Side-chain replacements in a nanobody directed at a peroxiredoxin

The target was a peroxiredoxin from Nitrospirota, possibly a single domain of it.

Target sequence: MAAEMLGIMITKYEHPKHIVGIVKAARAAGRPVTIFLTDEGVRFTKDPTFLELITLDGVEISSCDHSRERVGIEEKADGISYGTQYNNAGMLQDSARVLVF

Starting nanobody, numbered sequentially along the chain: QVQLVESGGGSVQAGGSLRLSCAASGSTSGIRLSGWYRQAPGKQRELVAAIFASGLIFYADFVKGRFTISRDNAKNTVYLQMNSLKPEDTAVYYCKAIVAFDPYGTGYERYWGQGTQVTVSS

Predicted structure:
Amino acid sequence: MAAEMLGIMITKYEHPKHIVGIVKAARAAGRPVTIFLTDEGVRFTKDPTFLELITLDGVEISSCDHSRERVGIEEKADGISYGTQYNNAGMLQDSARVLVF
Amino acid sequence: QVQLVESGGGSVQAGGSLRLSCAASGSTSGIRLSGWYRQAPGKQRELVAAIFASGLIFYADFVKGRFTISRDNAKNTVYLQMNSLKPEDTAVYYCKAIVAFDPYGTGYERYWGQGTQVTVSS
């Protein structure tokens, strides 16, 4: 059966190891994962523990570009998609489950 | 589009060394991550090493300093130097690239090479 996509919306910069653990567990179960960073969650783009997730197959990471600018992060992280419109809403609509942090 | 061609695989005795190369061709300016993955018979494909366009590098825990990933941007080539090889390193090694659709980072495509066999005998 096609594995259900797991959507994760991250709004706060907390618990990088727990987030990584959840994503790795979902990938071990064969579930594709899509992650949306917004608000203070965009600070994860500077967190080396979190950035490991970009190396995993089946993980897509998107970030709100407006939030990046607002919190003062000048550079975009390689391998993270930055959106200016509904890319994140469409991502969450395709997910069987959505976790919010 | 990007095409990836691996080379440098082969057979070697335990304790030996091999250097894998992954030459990228096509629209290579958008490459944001290059990496080496391996798959042994009956096992899932796993990360070996990755290098980001920024220079950030990740190694899998099993590497333990034995392998080094490096990049020659002029040749659009990524290398994996494998030293102190063990029979457990026997696998097909694949090159992967993550390539941006555009310079603004709105999305990415993923490309794989065909793989190169590494066999380490005791």
């Amino acid at each position: 059966m096609a594995a259900e996509m797991l959507g994760i919306m991250i709004t706060k910069y907390e618990h990088p190891k727990h987030i990584v653990g959840i994503v790795k567990a979902a990938r071990a179960a064969g579930r594709p994962v899509t992650i949306f960073l917004t608000d203070e969650g965009v600070r994860f783009t500077k967190d080396p523990t979190f950035l490991e997730l970009i190396t995993l197959d089946g993980v897509e990471i998107s970030s709100c570009d407006h939030s990046r600018e607002r919190v003062g992060i000048e550079e975009k992280a390689d391998g993270i998609s930055y959106g200016t419109q509904y890319n994140n809403a469409g991502m969450l609509q395709d997910s069987a489950r959505v976790l919010v942090f | 589009q990007v095409q990836l061609v691996e080379s440098g695989g082969g057979s070697v005795q335990a304790g030996g060394s091999l250097r894998l190369s992954c030459a990228a061709s096509g629209s290579t300016s958008g490459i944001r991550l290059s990496g080496w993955y391996r798959q042994a018979p009956g096992k899932q494909r796993e990360l070996v090493a990755a290098i980001f366009a920024s220079g950030l590098i990740f190694y899998a825990d099993f590497v333990k300093g034995r392998f080094t990933i490096s990049r020659d941007n002029a040749k659009n080539t990524v290398y994996l130097q494998m030293n102190s090889l063990k029979p457990e390193d026997t696998a097909v090694y694949y090159c992967k690239a993550i390539v941006a659709f555009d310079p603004y980072g709105t999305g990415y495509e993923r490309y794989w090479g065909q793989g190169t066999q590494v066999t380490v005998s005791s």

All structures and binding outcomes were computed, and none was checked by experiment.

1. F58W was a heavy loser for predicted binding. Phe58, in the binder's CDR2, had rested against the target's helical residues Leu51, Glu52 and Thr55. With tryptophan there, the complex could not be modelled reliably, suggesting that the larger ring did not fit against the helix.

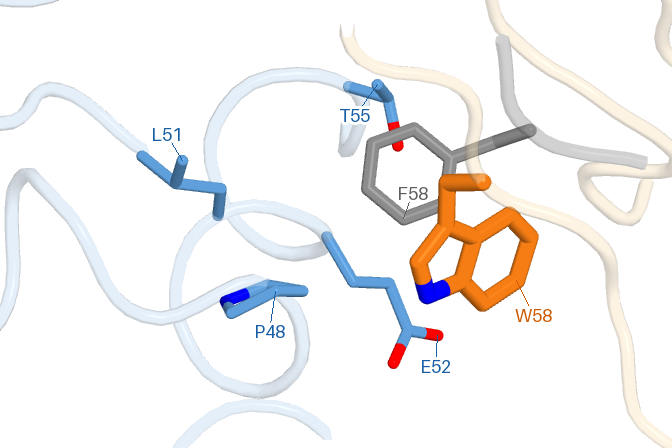
F58W beside target Pro48, Leu51, Glu52 and Thr55, with the old side chain gray, the new one orange and the target's residues blue. The close-ups each come from a single predicted structure, whose polar contacts are dashed; the discussion ignores those that don't recur across predictions.

2. The Y108F variant's predicted affinity was lower than that of the starting design. Tyr108, in CDR3, had lain against target Gly79 and Ile80 and hydrogen-bonded to their backbone. Removing its hydroxyl left the binder's placement uncertain, perhaps because those bonds had anchored the loop.

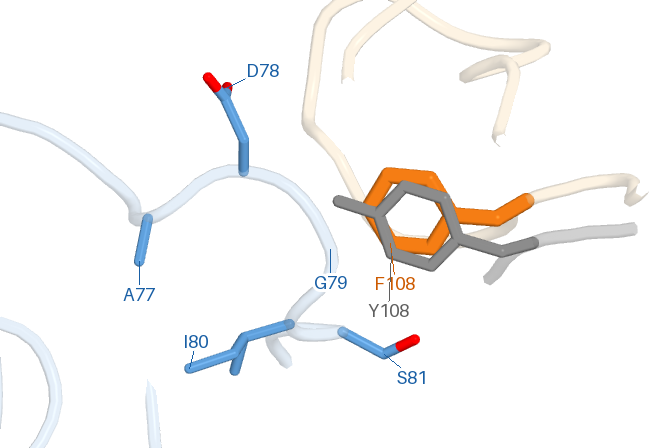
Y108F beside target residues Ala77 to Ser81.

3. The outcome of G107L for modelled engagement was a large loss. Gly107, in CDR3, had only grazed target Ser81, yet the leucine variant had no dependable binding arrangement. The loop may have needed glycine's small size or backbone freedom.

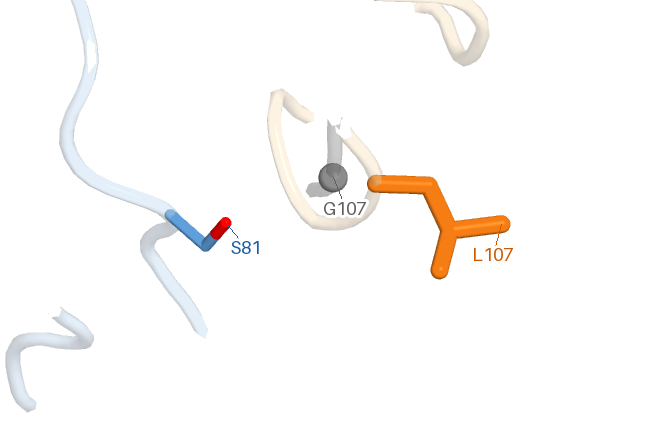
G107L beside target Ser81.

4. F58D lost badly in predicted binding. An aromatic ring against the target helix gave way to a short, charged group, and no trustworthy complex emerged. Aspartate probably covered target Leu51 poorly and may have been repelled by the neighbouring Glu52.

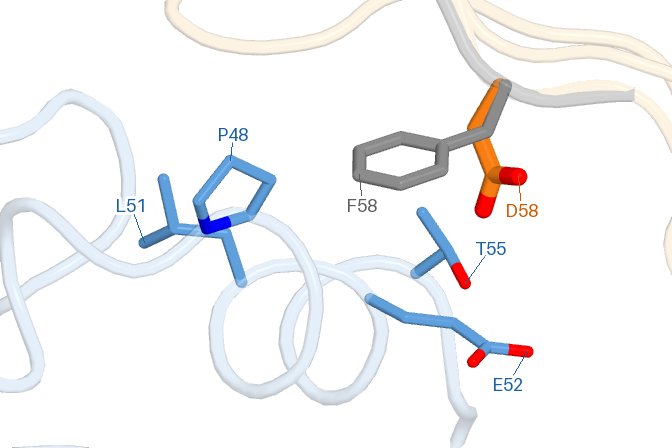
F58D, laid onto the earlier design's pose, beside target Pro48, Leu51, Glu52 and Thr55.

5. With G107N, expected affinity fell below that of the starting design. Asparagine offered a polar group near target Ser81, but the binding geometry was again unresolved. Leucine's greasiness was therefore unlikely to have been the whole problem at this position.

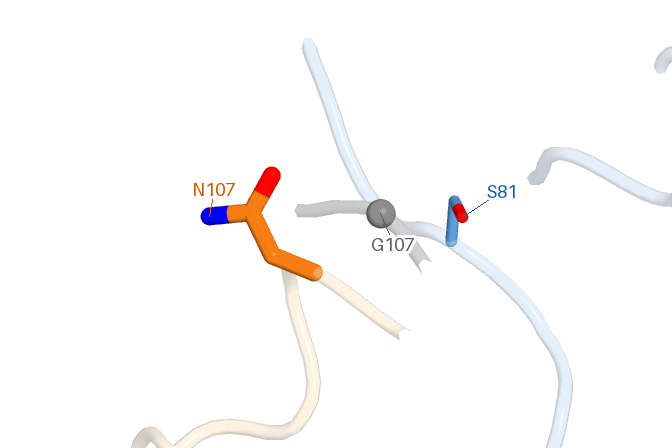
G107N beside target Ser81.

6. The result of A50I was a steep drop in computed engagement. The methyl group of Ala50, in CDR2, had sat against target Thr55. The isoleucine variant could not be placed with confidence, plausibly because its branched side chain crowded a threonine already surrounded by binder residues.

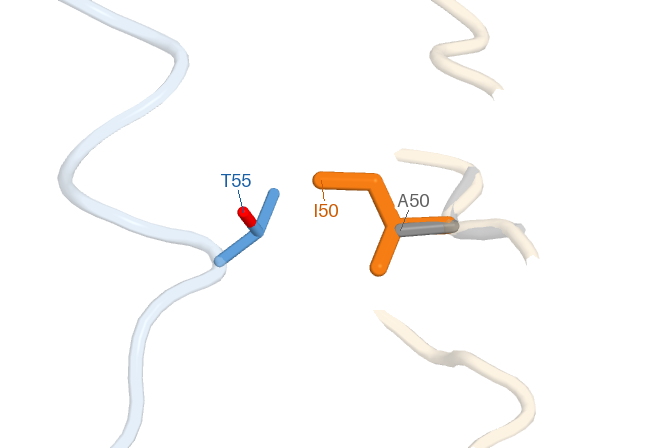
A50I, laid onto the earlier design's pose, beside target Thr55.

7. G107W was a loser for predicted binding, by a wide margin. Tryptophan, like leucine and asparagine, gave no credible arrangement near target Ser81. Both bulky replacements cost more than asparagine, consistent with limited room at this point in CDR3.

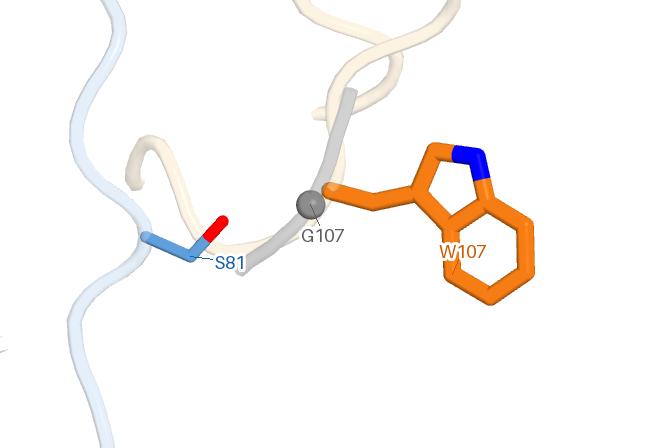
G107W beside target Ser81.

8. The A53E variant's modelled affinity was far below that of the starting design. Ala53, in CDR2, had lightly brushed target Asp78. Glutamate left the complex poorly defined, possibly because it brought two negative charges together.

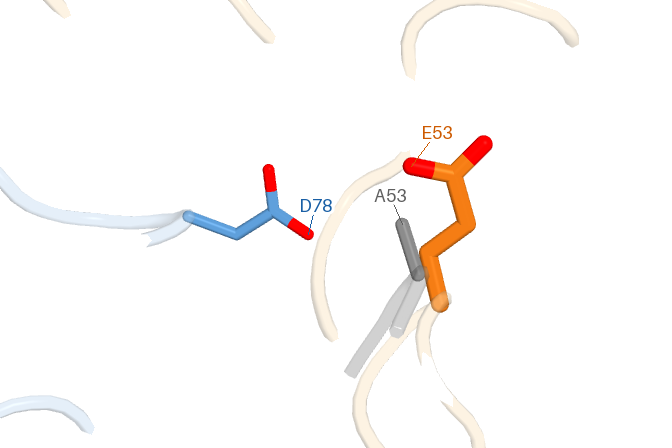
A53E beside target Asp78.

9. The outcome of K96R for predicted engagement was an improvement, and the variant became the best design so far. Lys96, in CDR3, had formed a salt bridge with target Asp57, and arginine did the same, so the contacts alone did not explain the gain. Arginine's broad guanidinium group may have met the carboxylate with better geometry.

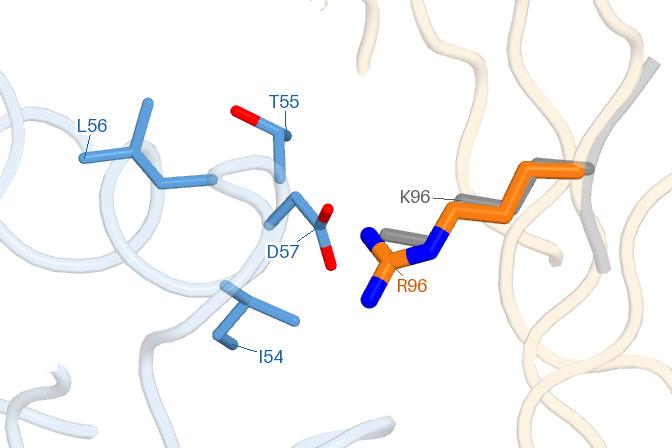
K96R beside target Ile54, Thr55, Leu56 and Asp57.

10. R110K, added to the K96R design, was neutral for predicted binding and was not kept. Arg110, in CDR3, had paired with target Glu60 in the starting model but by now only skimmed Val59 and Glu60. Lysine restored the salt bridge without evident benefit, perhaps because pairing charges also costs them their contact with water.

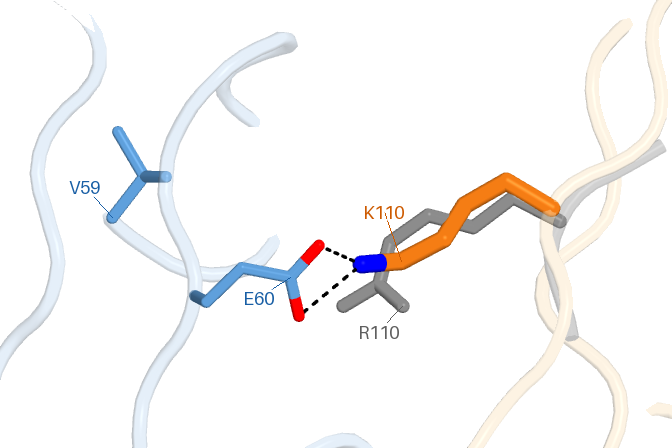
R110K beside target Val59 and Glu60.

11. When Y108F was tried on the K96R design, computed affinity was much lower. Phenylalanine lay against target Gly79, Ile80 and Ser81 but lacked tyrosine's hydrogen bond to the Gly79 backbone. Binder Leu56 also lost its packing against target Leu51. Ring contact alone apparently could not substitute for a polar attachment.

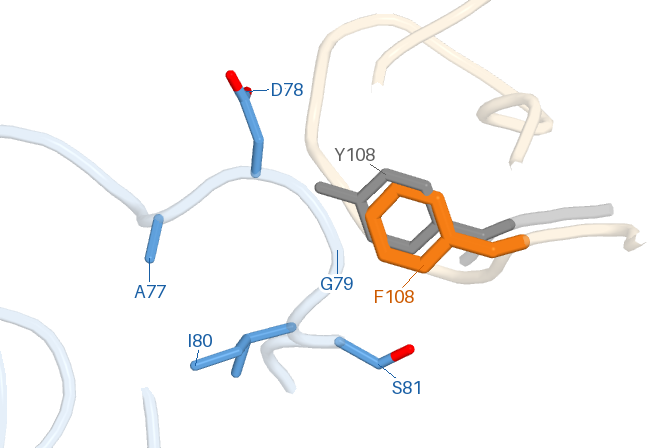
Y108F beside target residues Ala77 to Ser81.

12. The combined outcome of F58I, Y104N, G105Y and Y108F was essentially no change in modelled engagement, so the K96R design stood. Ile58 touched target Glu52 but gave up Leu51 and Thr55, while Asn104 preserved a main-chain hydrogen bond to target Lys76. Tyr105 kept glycine's backbone bond to target Tyr82, spread over Lys76, Ala77, Asp78 and Tyr82, and hydrogen-bonded to Asp78. Phe108 again lacked the bond to target Gly79, and binder Leu33 and Leu56 lost their packing against target Thr55 and Leu51, respectively. Gains and losses may have cancelled.

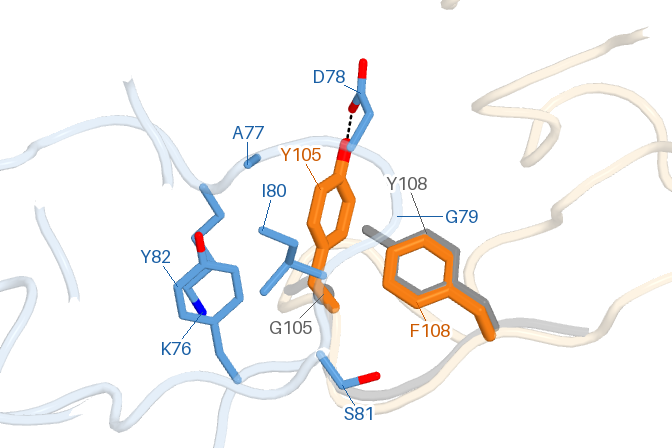
G105Y and Y108F beside target residues Lys76 to Tyr82.

13. Together, R32N, S54R, F58I and Y108I lost heavily in predicted binding. The set removed the salt bridge from CDR1's Arg32 to target Asp78, enlarged CDR2's Ser54 beside that same aspartate, and took away the aromatic rings at binder positions 58 and 108. No reliable complex resulted, and the loss could not be assigned to any one replacement.

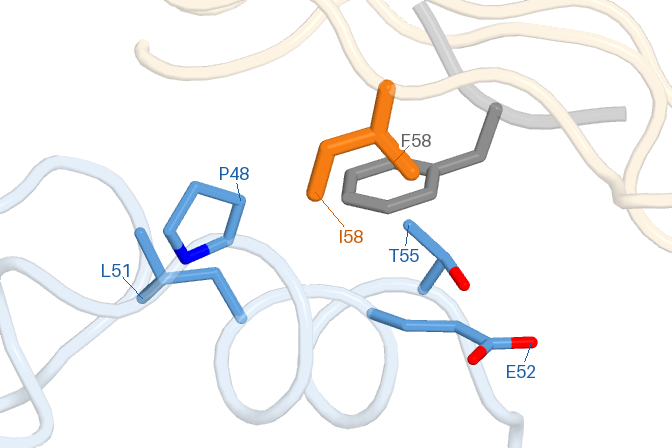
F58I beside target Pro48, Leu51, Glu52 and Thr55.

14. With G105Y alone, predicted affinity was higher than that of the K96R design, making this the best design so far. The CDR3 backbone stayed bonded to target Tyr82, while the new side chain covered Lys76, Ala77 and Asp78 and hydrogen-bonded to Asp78. Binder Tyr108 regained a bond to the backbone of target Ile80, although binder Leu33 no longer rested against target Thr55. Tyrosine seemed to suit this target loop by offering both a flat surface and a polar tip.

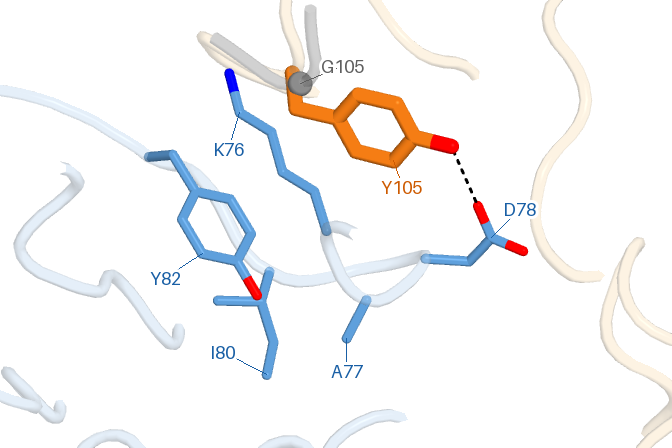
G105Y beside target Lys76, Ala77, Asp78, Ile80 and Tyr82.

15. The outcome of R110K on the design carrying K96R and G105Y was no appreciable change in computed engagement, and it was not carried forward. Lysine again turned a glancing approach to target Val59 and Glu60 into a salt bridge with Glu60, which seemed to add little by itself.

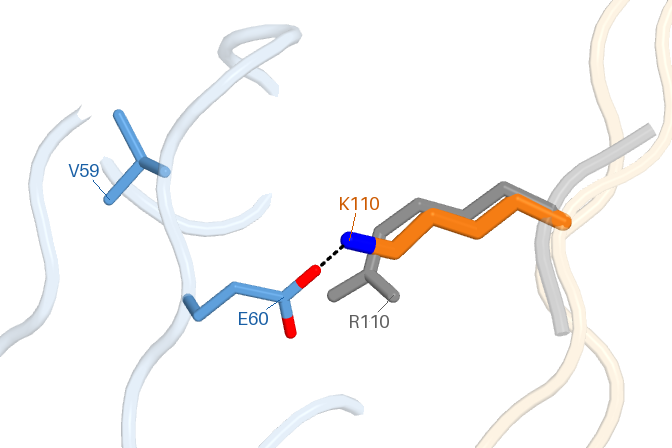
R110K beside target Val59 and Glu60.

16. The set of F58M, F101I, Y108H and R110K was a winner for predicted binding and gave the new best design so far. Flexible Met58 retained contact with target Leu51 and Glu52, though not Pro48. Ile101 in CDR3, like the phenylalanine before it, made no lasting contact with the target. His108 stayed against target Gly79 and Ile80, exchanging tyrosine's bonds to their backbone for a hydrogen bond to Ser81. Lys110 paired with target Glu60 and bonded to the Val59 backbone. Elsewhere, binder Tyr37 settled against target Thr55, and binder Ser54 gained a backbone hydrogen bond to target Asp78. Binder Tyr105 traded packing against target Asp78 for Tyr82, and binder Arg96 lost its packing against target Asp57 while keeping the salt bridge. Histidine may have preserved a useful pairing of ring and polar group, but no single replacement could be credited.

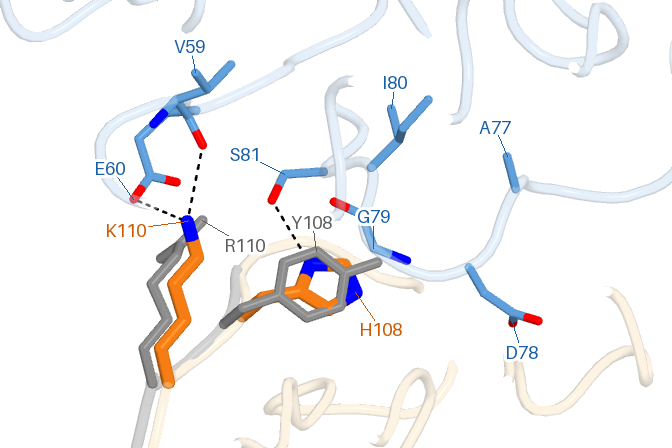
Y108H and R110K beside target Val59, Glu60 and Ala77 to Ser81.

17. The Y104N variant's expected affinity was about the same as that of the best design so far, and it was not adopted. Both residues at this CDR3 position made a main-chain hydrogen bond to target Lys76, which probably explained why the side chain mattered little.

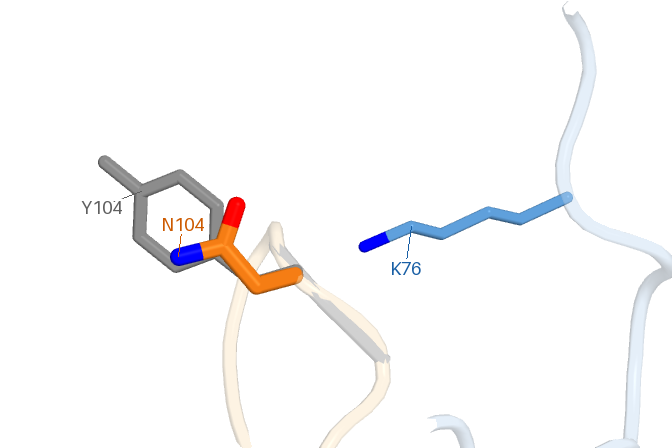
Y104N beside target Lys76.

18. The result of L56I for modelled engagement was no real change, and leucine stayed. In this CDR2 position either isomer made only marginal contact with target Leu51, so moving the branch point presumably altered little.

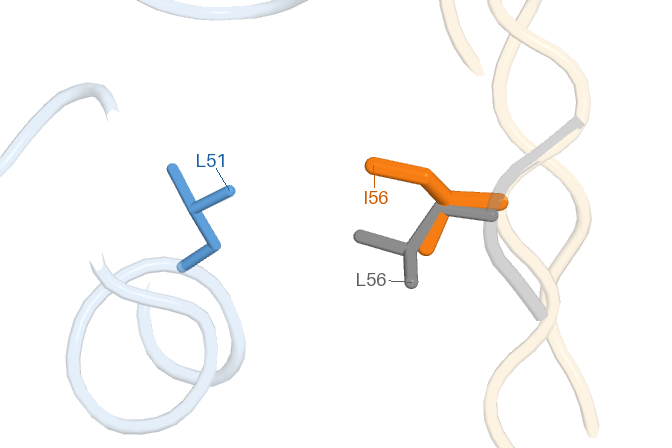
L56I beside target Leu51.

The best design overall came from trial 16 and carried F58M, K96R, F101I, G105Y, Y108H and R110K. Its predicted binding was far better than that of the starting design, and its interface was modelled with confidence.

Final sequence: QVQLVESGGGSVQAGGSLRLSCAASGSTSGIRLSGWYRQAPGKQRELVAAIFASGLIMYADFVKGRFTISRDNAKNTVYLQMNSLKPEDTAVYYCRAIVAIDPYYTGHEKYWGQGTQVTVSS

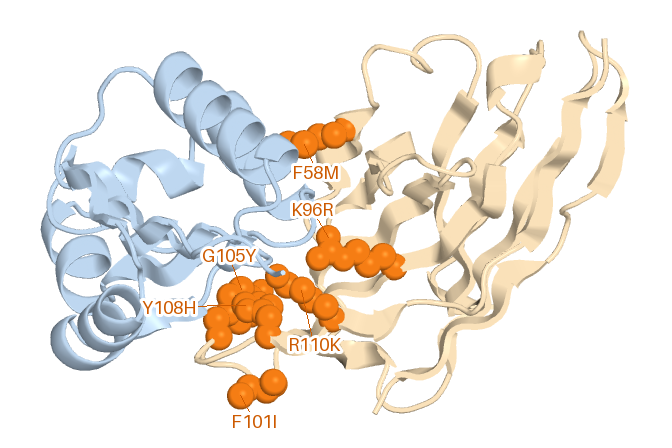
The whole final complex, with the target pale blue, the binder pale orange and the side chains that differ from the start as orange spheres.

Along the target's stretch from Lys76 to Tyr82, the predictions favored rings that could also form hydrogen bonds: tyrosine at binder position 105, and tyrosine or, within a combination, histidine at 108. Position 104 worked through its backbone and accepted either residue tried. The target's acidic groups were met by positive binder residues, with Arg32 at Asp78, arginine in preference to lysine at position 96 for Asp57, and either one at 110 near Glu60.

Against the target helix from Leu51 to Thr55, the predictions favored a largely hydrophobic binder surface made of Tyr37, Leu47, Phe52, a small Ala50 and a moderately sized nonpolar residue at 58, where phenylalanine served and methionine appeared in the best combination. They disfavored tryptophan or aspartate at binder position 58, added bulk at 50, a negative charge at 53, removal of the hydrogen-bonding group at 108, and every replacement tried for Gly107.